The target is the putative pre-16S rRNA nuclease from Desulforudis audaxviator.

Target sequence: MRLMGLDIGDRRIGVALTDENGVAAYPLEVLERTSPEKDLRRITEIIDQYGVERVVAGLPKTLSGQIGPQGDKVLSFLDKLRVRSTVPVITWDERLTTAEVEKLLVSADLGRRRRRKVVDKLAATLILNSYLNSRKSGRNT

Starting binder sequence: SLLEKEFEKAFDSFKTKEEISAFIQKAREKDKKTFESLRKFILKRLLKGEKDEDMAIFLLINAFGDEPLELIVKALAEVLKANQ

The predicted pose of the binder on its target:
Amino acid sequence: MRLMGLDIGDRRIGVALTDENGVAAYPLEVLERTSPEKDLRRITEIIDQYGVERVVAGLPKTLSGQIGPQGDKVLSFLDKLRVRSTVPVITWDERLTTAEVEKLLVSADLGRRRRRKVVDKLAATLILNSYLNSRKSGRNT
Amino acid sequence: SLLEKEFEKAFDSFKTKEEISAFIQKAREKDKKTFESLRKFILKRLLKGEKDEDMAIFLLINAFGDEPLELIVKALAEVLKANQ
Repeated sequence: MRLMGLDIGDRRIGVALTDENGVAAYPLEVLERTSPEKDLRRITEIIDQYGVERVVAGLPKTLSGQIGPQGDKVLSFLDKLRVRSTVPVITWDERLTTAEVEKLLVSADLGRRRRRKVVDKLAATLILNSYLNSRKSGRNT
Repeated sequence: SLLEKEFEKAFDSFKTKEEISAFIQKAREKDKKTFESLRKFILKRLLKGEKDEDMAIFLLINAFGDEPLELIVKALAEVLKANQ
């Protein structure tokens, strides 16, 4: 089962895929957002091209487990994706991973442009890997 | 070693990320010793220089994605600096 990971931000969407057996995630691309129509079209094109069977999208939550305004934007986007595709779309609570990655990259002395590029690619991949690992270990969400 | 030569031959033949991912998956499922040897080979190859930043990120995450985040990011920073 090939899965897609999404890290949906205001300006960019990180896209990751798994191999055909759903074992290991890899970064695919970073979409520069233009309009919901174009964004959704590119995502559905990737779903069709690679035979994606499930989408796992990062859902930003507070430490108390509440959904804030950014999470509402993600859910609204995913509702639109569900209208365009019959592939199951689930959410995964890995919002803080992006901020943690950024801090580590700053401490590693990477330039701002390179950090942005890496963070967007890595976050979607880590969301997907976290989901896959929870299924293997029986870890609760 | 013979295993390192096999990895080198296999990696020289890959045309797609899917082929690479499948190879890493097979090693992961086969046995832990083979997988650790492959992880070392991948890291060594990346530190010699990988000009394709997307490929470097892909390989590190595919081979090391279950390690602590701090280790993944430190290794990635080293690899990207080596490519300058």

All structures and outcomes here are computed predictions, untested by experiment.

## Round 1: Position 58

Binder phenylalanine 58, which rests against target Tyr26 and Pro27, changes to histidine. Applied to the parent, meaning the best design so far, the change is predicted to be binding-neutral and is not kept. His58 touches only Tyr26, suggesting that the Pro27 contact is dispensable here.

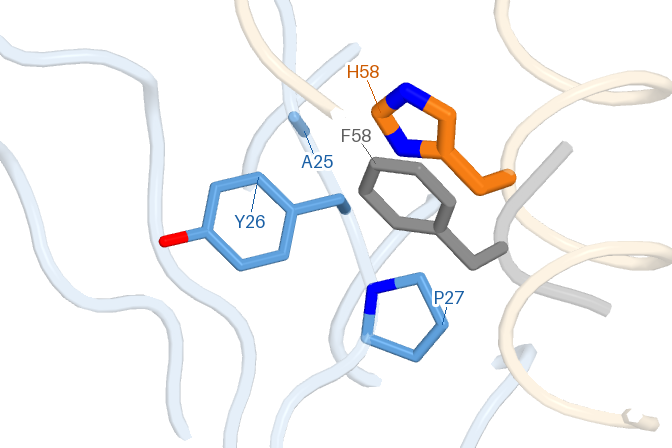
Phenylalanine 58 (gray) to histidine (orange), with target Ala25, Tyr26 and Pro27 (blue). In every panel, a dashed line is a polar contact in that particular model; the text goes by what most predictions agree on, which may be fewer bonds.

## Round 2: Positions 18, 57 and 84

The changes are glutamate 18 to phenylalanine, isoleucine 57 to asparagine and glutamine 84 to methionine. Glu18 hydrogen-bonds to target Tyr26 and contacts Tyr50, Ile57 meets target Val118 and Lys121, and Gln84 grazes target Arg114.

The variant is predicted to bind more weakly than the parent, which stays. It cannot be placed reliably on the target. Losing the nonpolar Ile57 may contribute, but no change is isolated.

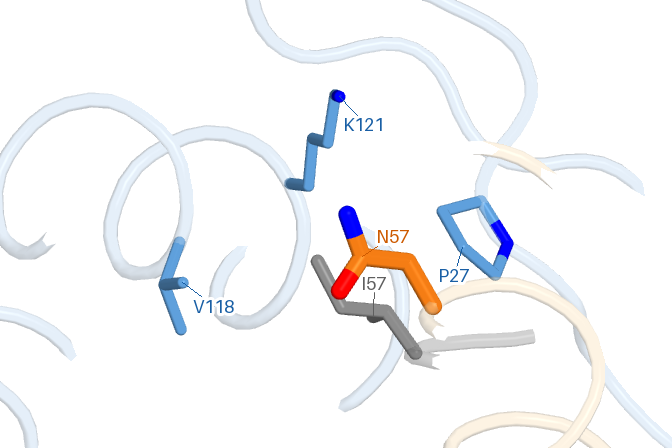
Isoleucine 57 to asparagine, overlaid on the parent's pose, with target Pro27, Val118 and Lys121.

## Round 3: Position 66

Aspartate 66, a binder loop residue that brushes target Asn133, changes to threonine. The modeled complex suggests essentially unchanged binding, so the parent stays. Thr66 only skims target Val23, and small contact shifts elsewhere bring no evident net gain.

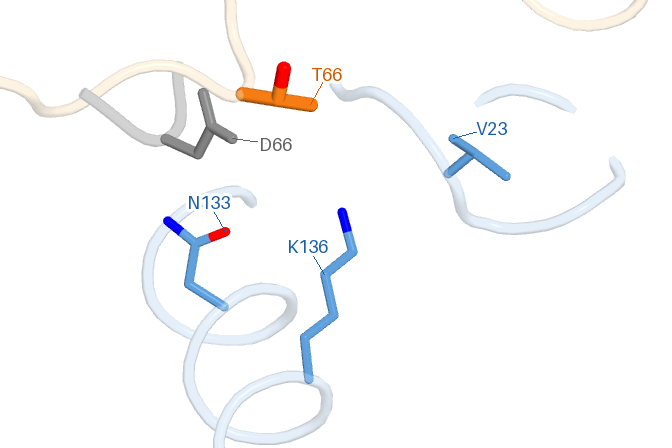
Aspartate 66 to threonine, with target Val23, Asn133 and Lys136.

## Round 4: Position 66

The same aspartate 66, marginally touching target Asn133, changes to serine. This is predicted to be binding-neutral and is set aside. Ser66 makes no lasting target contact, consistent with a peripheral position.

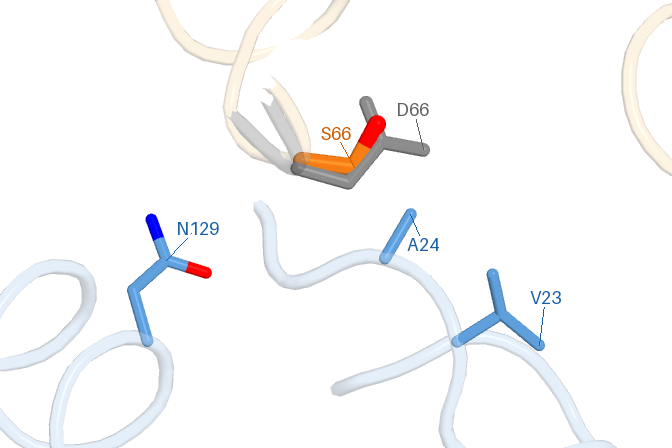
Aspartate 66 to serine, with the parent overlaid on the new pose, beside target Val23, Ala24 and Asn129.

## Round 5: Position 21

Serine 21 in binder helix 2, lightly touching target Asp19 and Tyr26, changes to isoleucine. The variant is predicted to be by far the stronger binder and becomes the parent.

Ile21 sits against target Asp19, Val23 and Ala24, where its branched hydrocarbon probably covers nonpolar surface that serine leaves exposed. Binder Ile57 and Ile61 also gain contacts with target Thr125 and Leu126, respectively, while Glu18 loses its hydrogen bond and Glu53 its salt bridge to target Lys117.

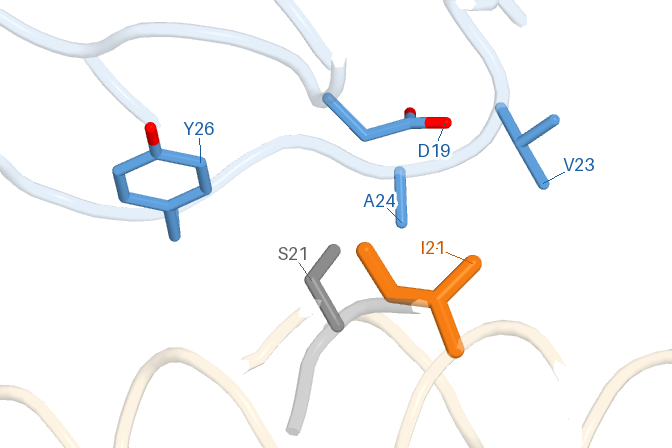
Serine 21 to isoleucine, with target Asp19, Val23, Ala24 and Tyr26.

## Round 6: Position 65

Binder loop glycine 65, whose backbone hydrogen-bonds to target Asn129 and Asn133, changes to lysine. The modeled complex suggests looser binding, and the parent stays. Lys65 gains a hydrogen bond to the target Val23 backbone but loses the one to Asn129, possibly a poor trade.

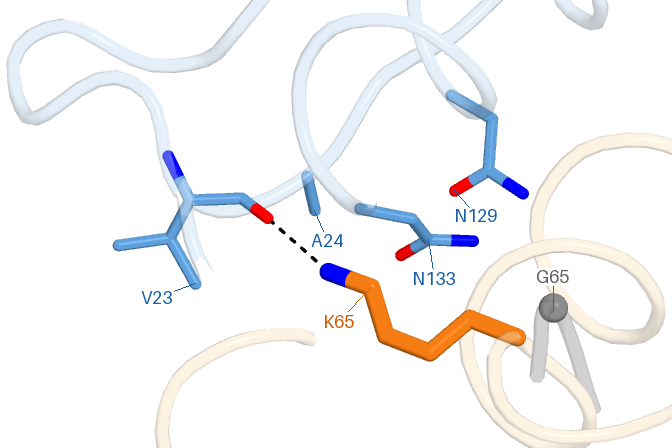
Glycine 65 to lysine, with target Val23, Asn129 and Asn133.

## Round 7: Position 73

Valine 73 in binder helix 5, lying against target Leu104 and Leu105, changes to tyrosine. The change is predicted to disfavor binding and is dropped.

Tyr73 reaches target Leu96, Val101, Leu104, Leu122 and Leu126, but the binder loses hydrogen bonds to target Asn129 and Ala108. The bulky ring may shift the binder enough to outweigh its broader contact.

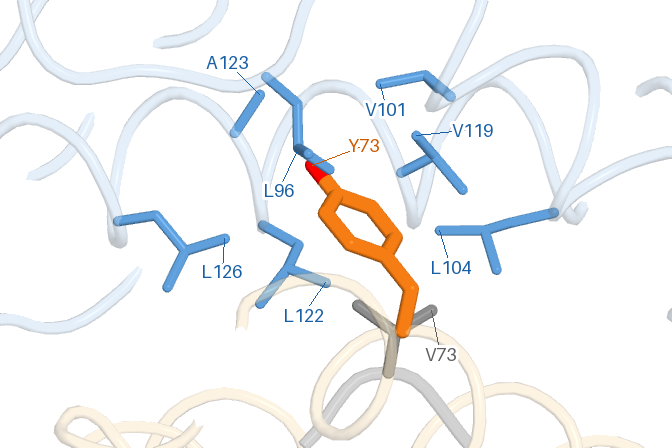
Valine 73 to tyrosine, with target Leu96, Val101, Leu104, Leu122 and Leu126.

## Round 8: Position 18

Glutamate 18 in binder helix 2, now without a stable target contact, changes to glutamine. The variant is predicted to be neither stronger nor weaker, so the parent stays. Gln18 merely grazes target Asp19 and Asn21, which may be why removing the charge matters little.

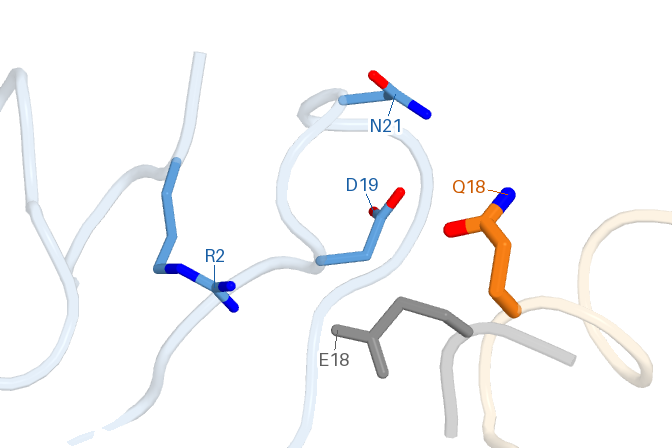
Glutamate 18 to glutamine, with target Arg2, Asp19 and Asn21.

## Round 9: Positions 54, 70 and 80

This round changes aspartate 54 to glutamate, glutamate 70 to alanine and leucine 80 to valine. Asp54 touches target Pro27 and forms a salt bridge with Lys121, and Glu70 meets target Leu104. Leu80 contacts target Leu110, Arg114 and Val118, with a backbone hydrogen bond to Arg114.

The modeled complex suggests much looser binding, and the parent stays. Glu54 and Ala70 keep their partners, whereas Val80 loses Leu110 and the hydrogen bond. Binder Gly65 also loses its bond to target Asn129. Shortening residue 80 is a plausible cause, though not isolated.

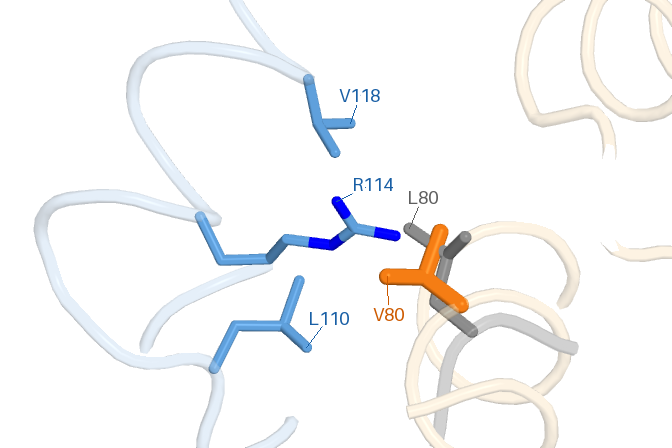
Leucine 80 to valine, with target Leu110, Arg114 and Val118.

## Round 10: Position 69

Leucine 69 in binder helix 5, which contacts target Leu126, changes to glutamate. The change is predicted to favor binding strongly and is carried forward.

Glu69 keeps Leu126 and adds target Arg95 and Leu96. Binder Val73, Lys74 and Leu76 gain target Leu122, Leu104 and Leu105, respectively. An acid may suit the positively charged Arg95 and help seat the helix, although no salt bridge is seen.

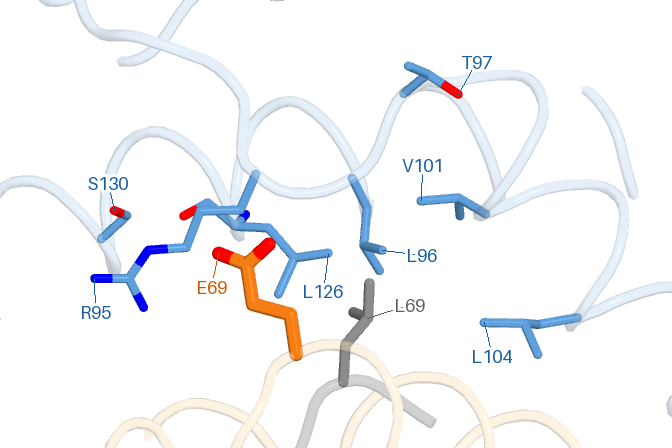
Leucine 69 to glutamate, with target Arg95, Leu96 and Leu126.

## Round 11: Positions 66, 76 and 80

The changes are aspartate 66 to histidine, leucine 76 to valine and leucine 80 to lysine. Asp66 brushes target Asn133, Leu76 contacts target Leu105 and Leu122, and Leu80 contacts target Leu110 and Val118.

The variant is predicted to be much the weaker binder and is dropped. Its placement is too uncertain to assign contacts. Shrinking one leucine and replacing another with a charged residue plausibly disrupts hydrophobic packing, but the effects cannot be separated.

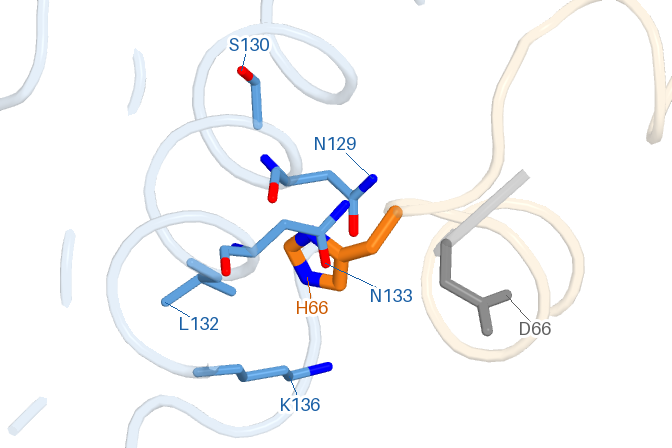
Aspartate 66 to histidine, overlaid on the parent's pose, with target Asn129, Asn133 and Lys136.

## Round 12: Positions 35, 61 and 65

This round changes phenylalanine 35 to leucine, isoleucine 61 to valine and glycine 65 to lysine. Phe35 in helix 3 has no persistent target contact, while Ile61 in helix 4 meets target Thr125, Leu126 and Asn129. The Gly65 backbone bonds to target Asn129 and Asn133.

The modeled complex suggests tighter binding, and all three changes enter the parent. Leu35 still lacks a partner, and Val61 gives up target Leu126, which binder Ile72 now contacts. Lys65 bonds to the target Val23 backbone and keeps both asparagine bonds, despite the like charge of target Lys136 nearby. The smaller Val61 may let the loop retain the Asn129 bond lost in round 6, but no single change can be credited.

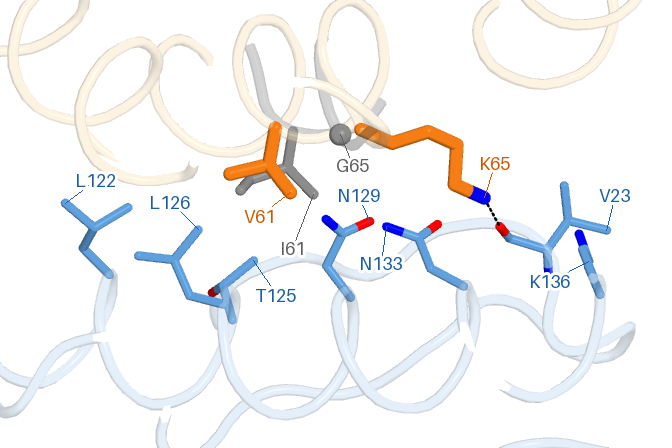
Isoleucine 61 to valine and glycine 65 to lysine, with target Val23, Thr125, Asn129, Asn133 and Lys136.

## Round 13: Position 18

Binder glutamate 18, just reaching target Asp19, changes to asparagine. The change is predicted to be binding-neutral and is not kept. Asn18 hydrogen-bonds to target Glu20, but at the interface rim such a bond probably offers little over bonding to water.

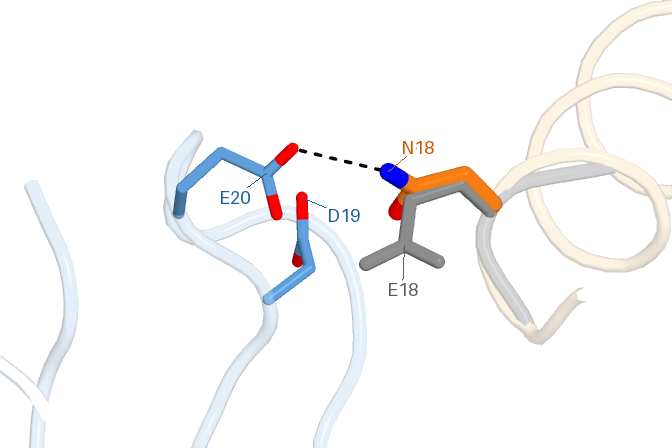
Glutamate 18 to asparagine, with target Asp19 and Glu20.

## Round 14: Position 81

Lysine 81 in binder helix 5, resting on target Ala108, changes to methionine. Predicted binding is neither stronger nor weaker, and the parent stays. Met81 contacts target Asp109 and Leu110, and binder Leu80 regains target Arg114. Binder Leu76 and Ala77 lose target Leu105, perhaps cancelling those gains.

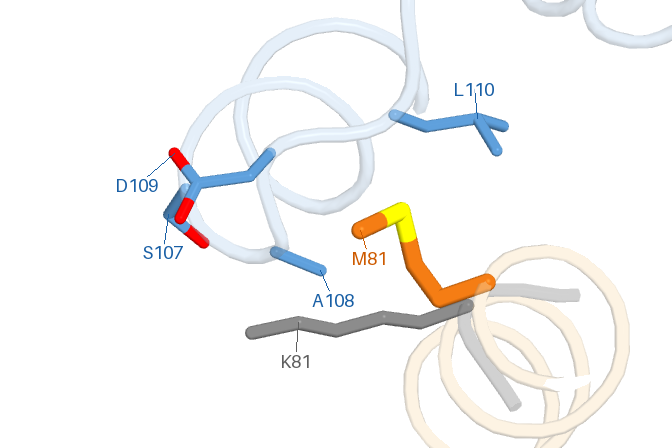
Lysine 81 to methionine, with target Ala108, Asp109 and Leu110.

## Round 15: Positions 61, 65 and 81

The changes are valine 61 to threonine, lysine 65 to histidine and lysine 81 to arginine. Val61 touches target Thr125 and Asn129, Lys65 bonds to target Val23, Asn129 and Asn133, and Lys81 meets target Ala108.

The modeled complex suggests little change in binding, so the parent stays. Thr61 and Arg81 preserve their contacts. His65 keeps both asparagine bonds while shedding the Val23 bond and the like-charge pairing with target Lys136, effects that may offset each other.

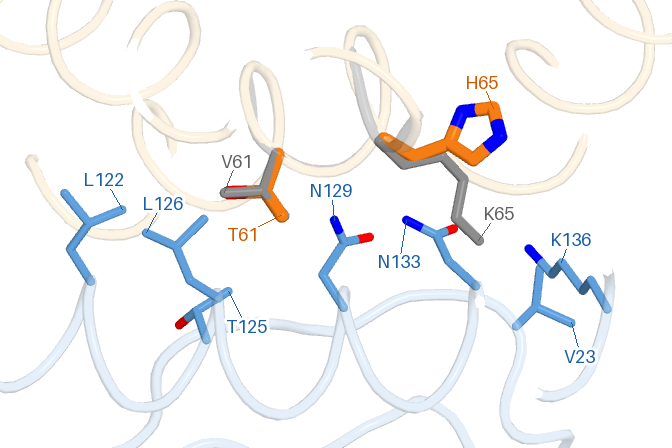
Valine 61 to threonine and lysine 65 to histidine, with target Val23, Thr125, Asn129 and Asn133.

## Round 16: Positions 25, 69 and 77

This round changes glutamine 25 to phenylalanine, glutamate 69 to leucine and alanine 77 to phenylalanine. Gln25 skims target Val23, Glu69 contacts target Arg95, Leu96 and Leu126, and Ala77 meets target Leu105.

Together they are predicted to disfavor binding strongly and are dropped. Phe25 remains marginal, Leu69 loses Arg95, and Phe77 meets target Ala108 instead. Binder Glu70 and Lys74 lose target Leu104. Round 10 points to the returning leucine as a likely contributor, and bulk at 77 may add to the cost.

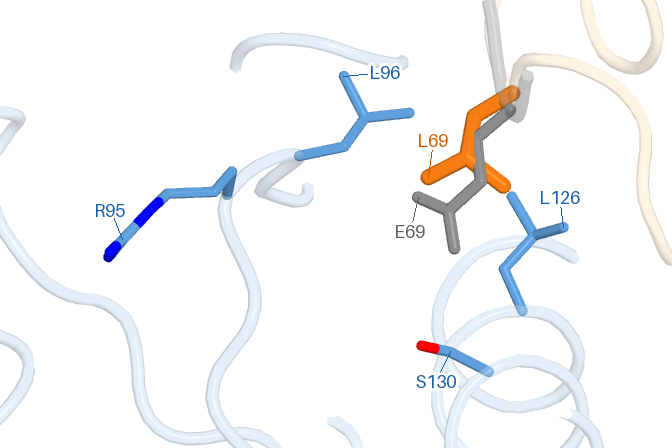
Glutamate 69 to leucine, with target Arg95, Leu96 and Leu126.

## Round 17: Positions 17, 57 and 70

The changes are lysine 17 to phenylalanine, isoleucine 57 to threonine and glutamate 70 to methionine. Lys17 lies against target Tyr26, Ile57 against target Pro27, Leu122 and Thr125, and Glu70 against target Leu96 and Leu104.

The variant is predicted to be the weaker binder, and the parent stays. Phe17 and Thr57 keep their partners, but Met70 loses Leu96 and binder Leu76 loses target Leu105. As in round 2, polarity at 57 may be unfavorable, though neither round isolates it.

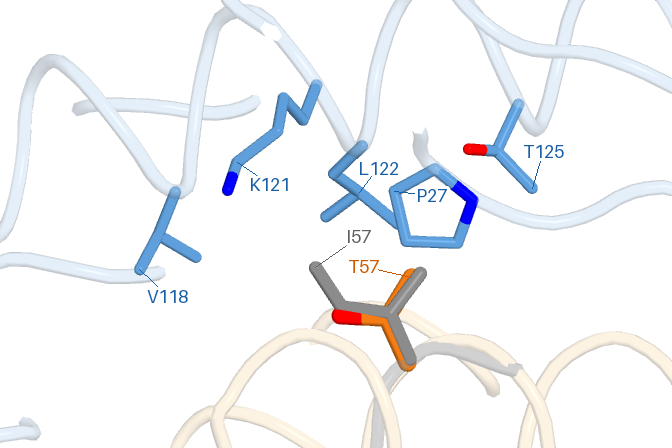
Isoleucine 57 to threonine, with target Pro27, Leu122 and Thr125.

## What the predictions favor

The best design is the round 12 variant, predicted to bind far more strongly than the start. It carries serine 21 to isoleucine, phenylalanine 35 to leucine, isoleucine 61 to valine, glycine 65 to lysine and leucine 69 to glutamate.

Final binder sequence: SLLEKEFEKAFDSFKTKEEIIAFIQKAREKDKKTLESLRKFILKRLLKGEKDEDMAIFLLVNAFKDEPEELIVKALAEVLKANQ

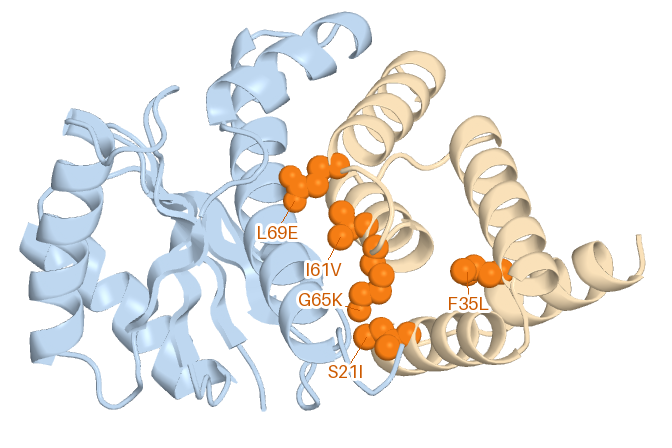
The final complex, with the target pale blue, the binder pale orange and side chains that differ from the start as orange spheres.

The predictions most clearly favor a branched nonpolar residue at binder position 21, against target Val23 and Ala24, and glutamate at 69, beside target Arg95. Binder Ile57, Val73, Leu76, Ala77 and Leu80 present an aliphatic face to the target's leucine-rich surface. Acidic binder residues 53 and 54 pair with target Arg114 and Lys121, and the backbone at 65 bonds to target Asn129 and Asn133.

Binder positions 18, 58, 66 and 81 tolerate the single changes tried. The predictions argue against tyrosine at 73 and against lysine at 65 on its own. Less certainly, because the changes come in groups, they disfavor polar residues at 57, bulk at 77, and shorter or charged replacements for the leucines at 76 and 80.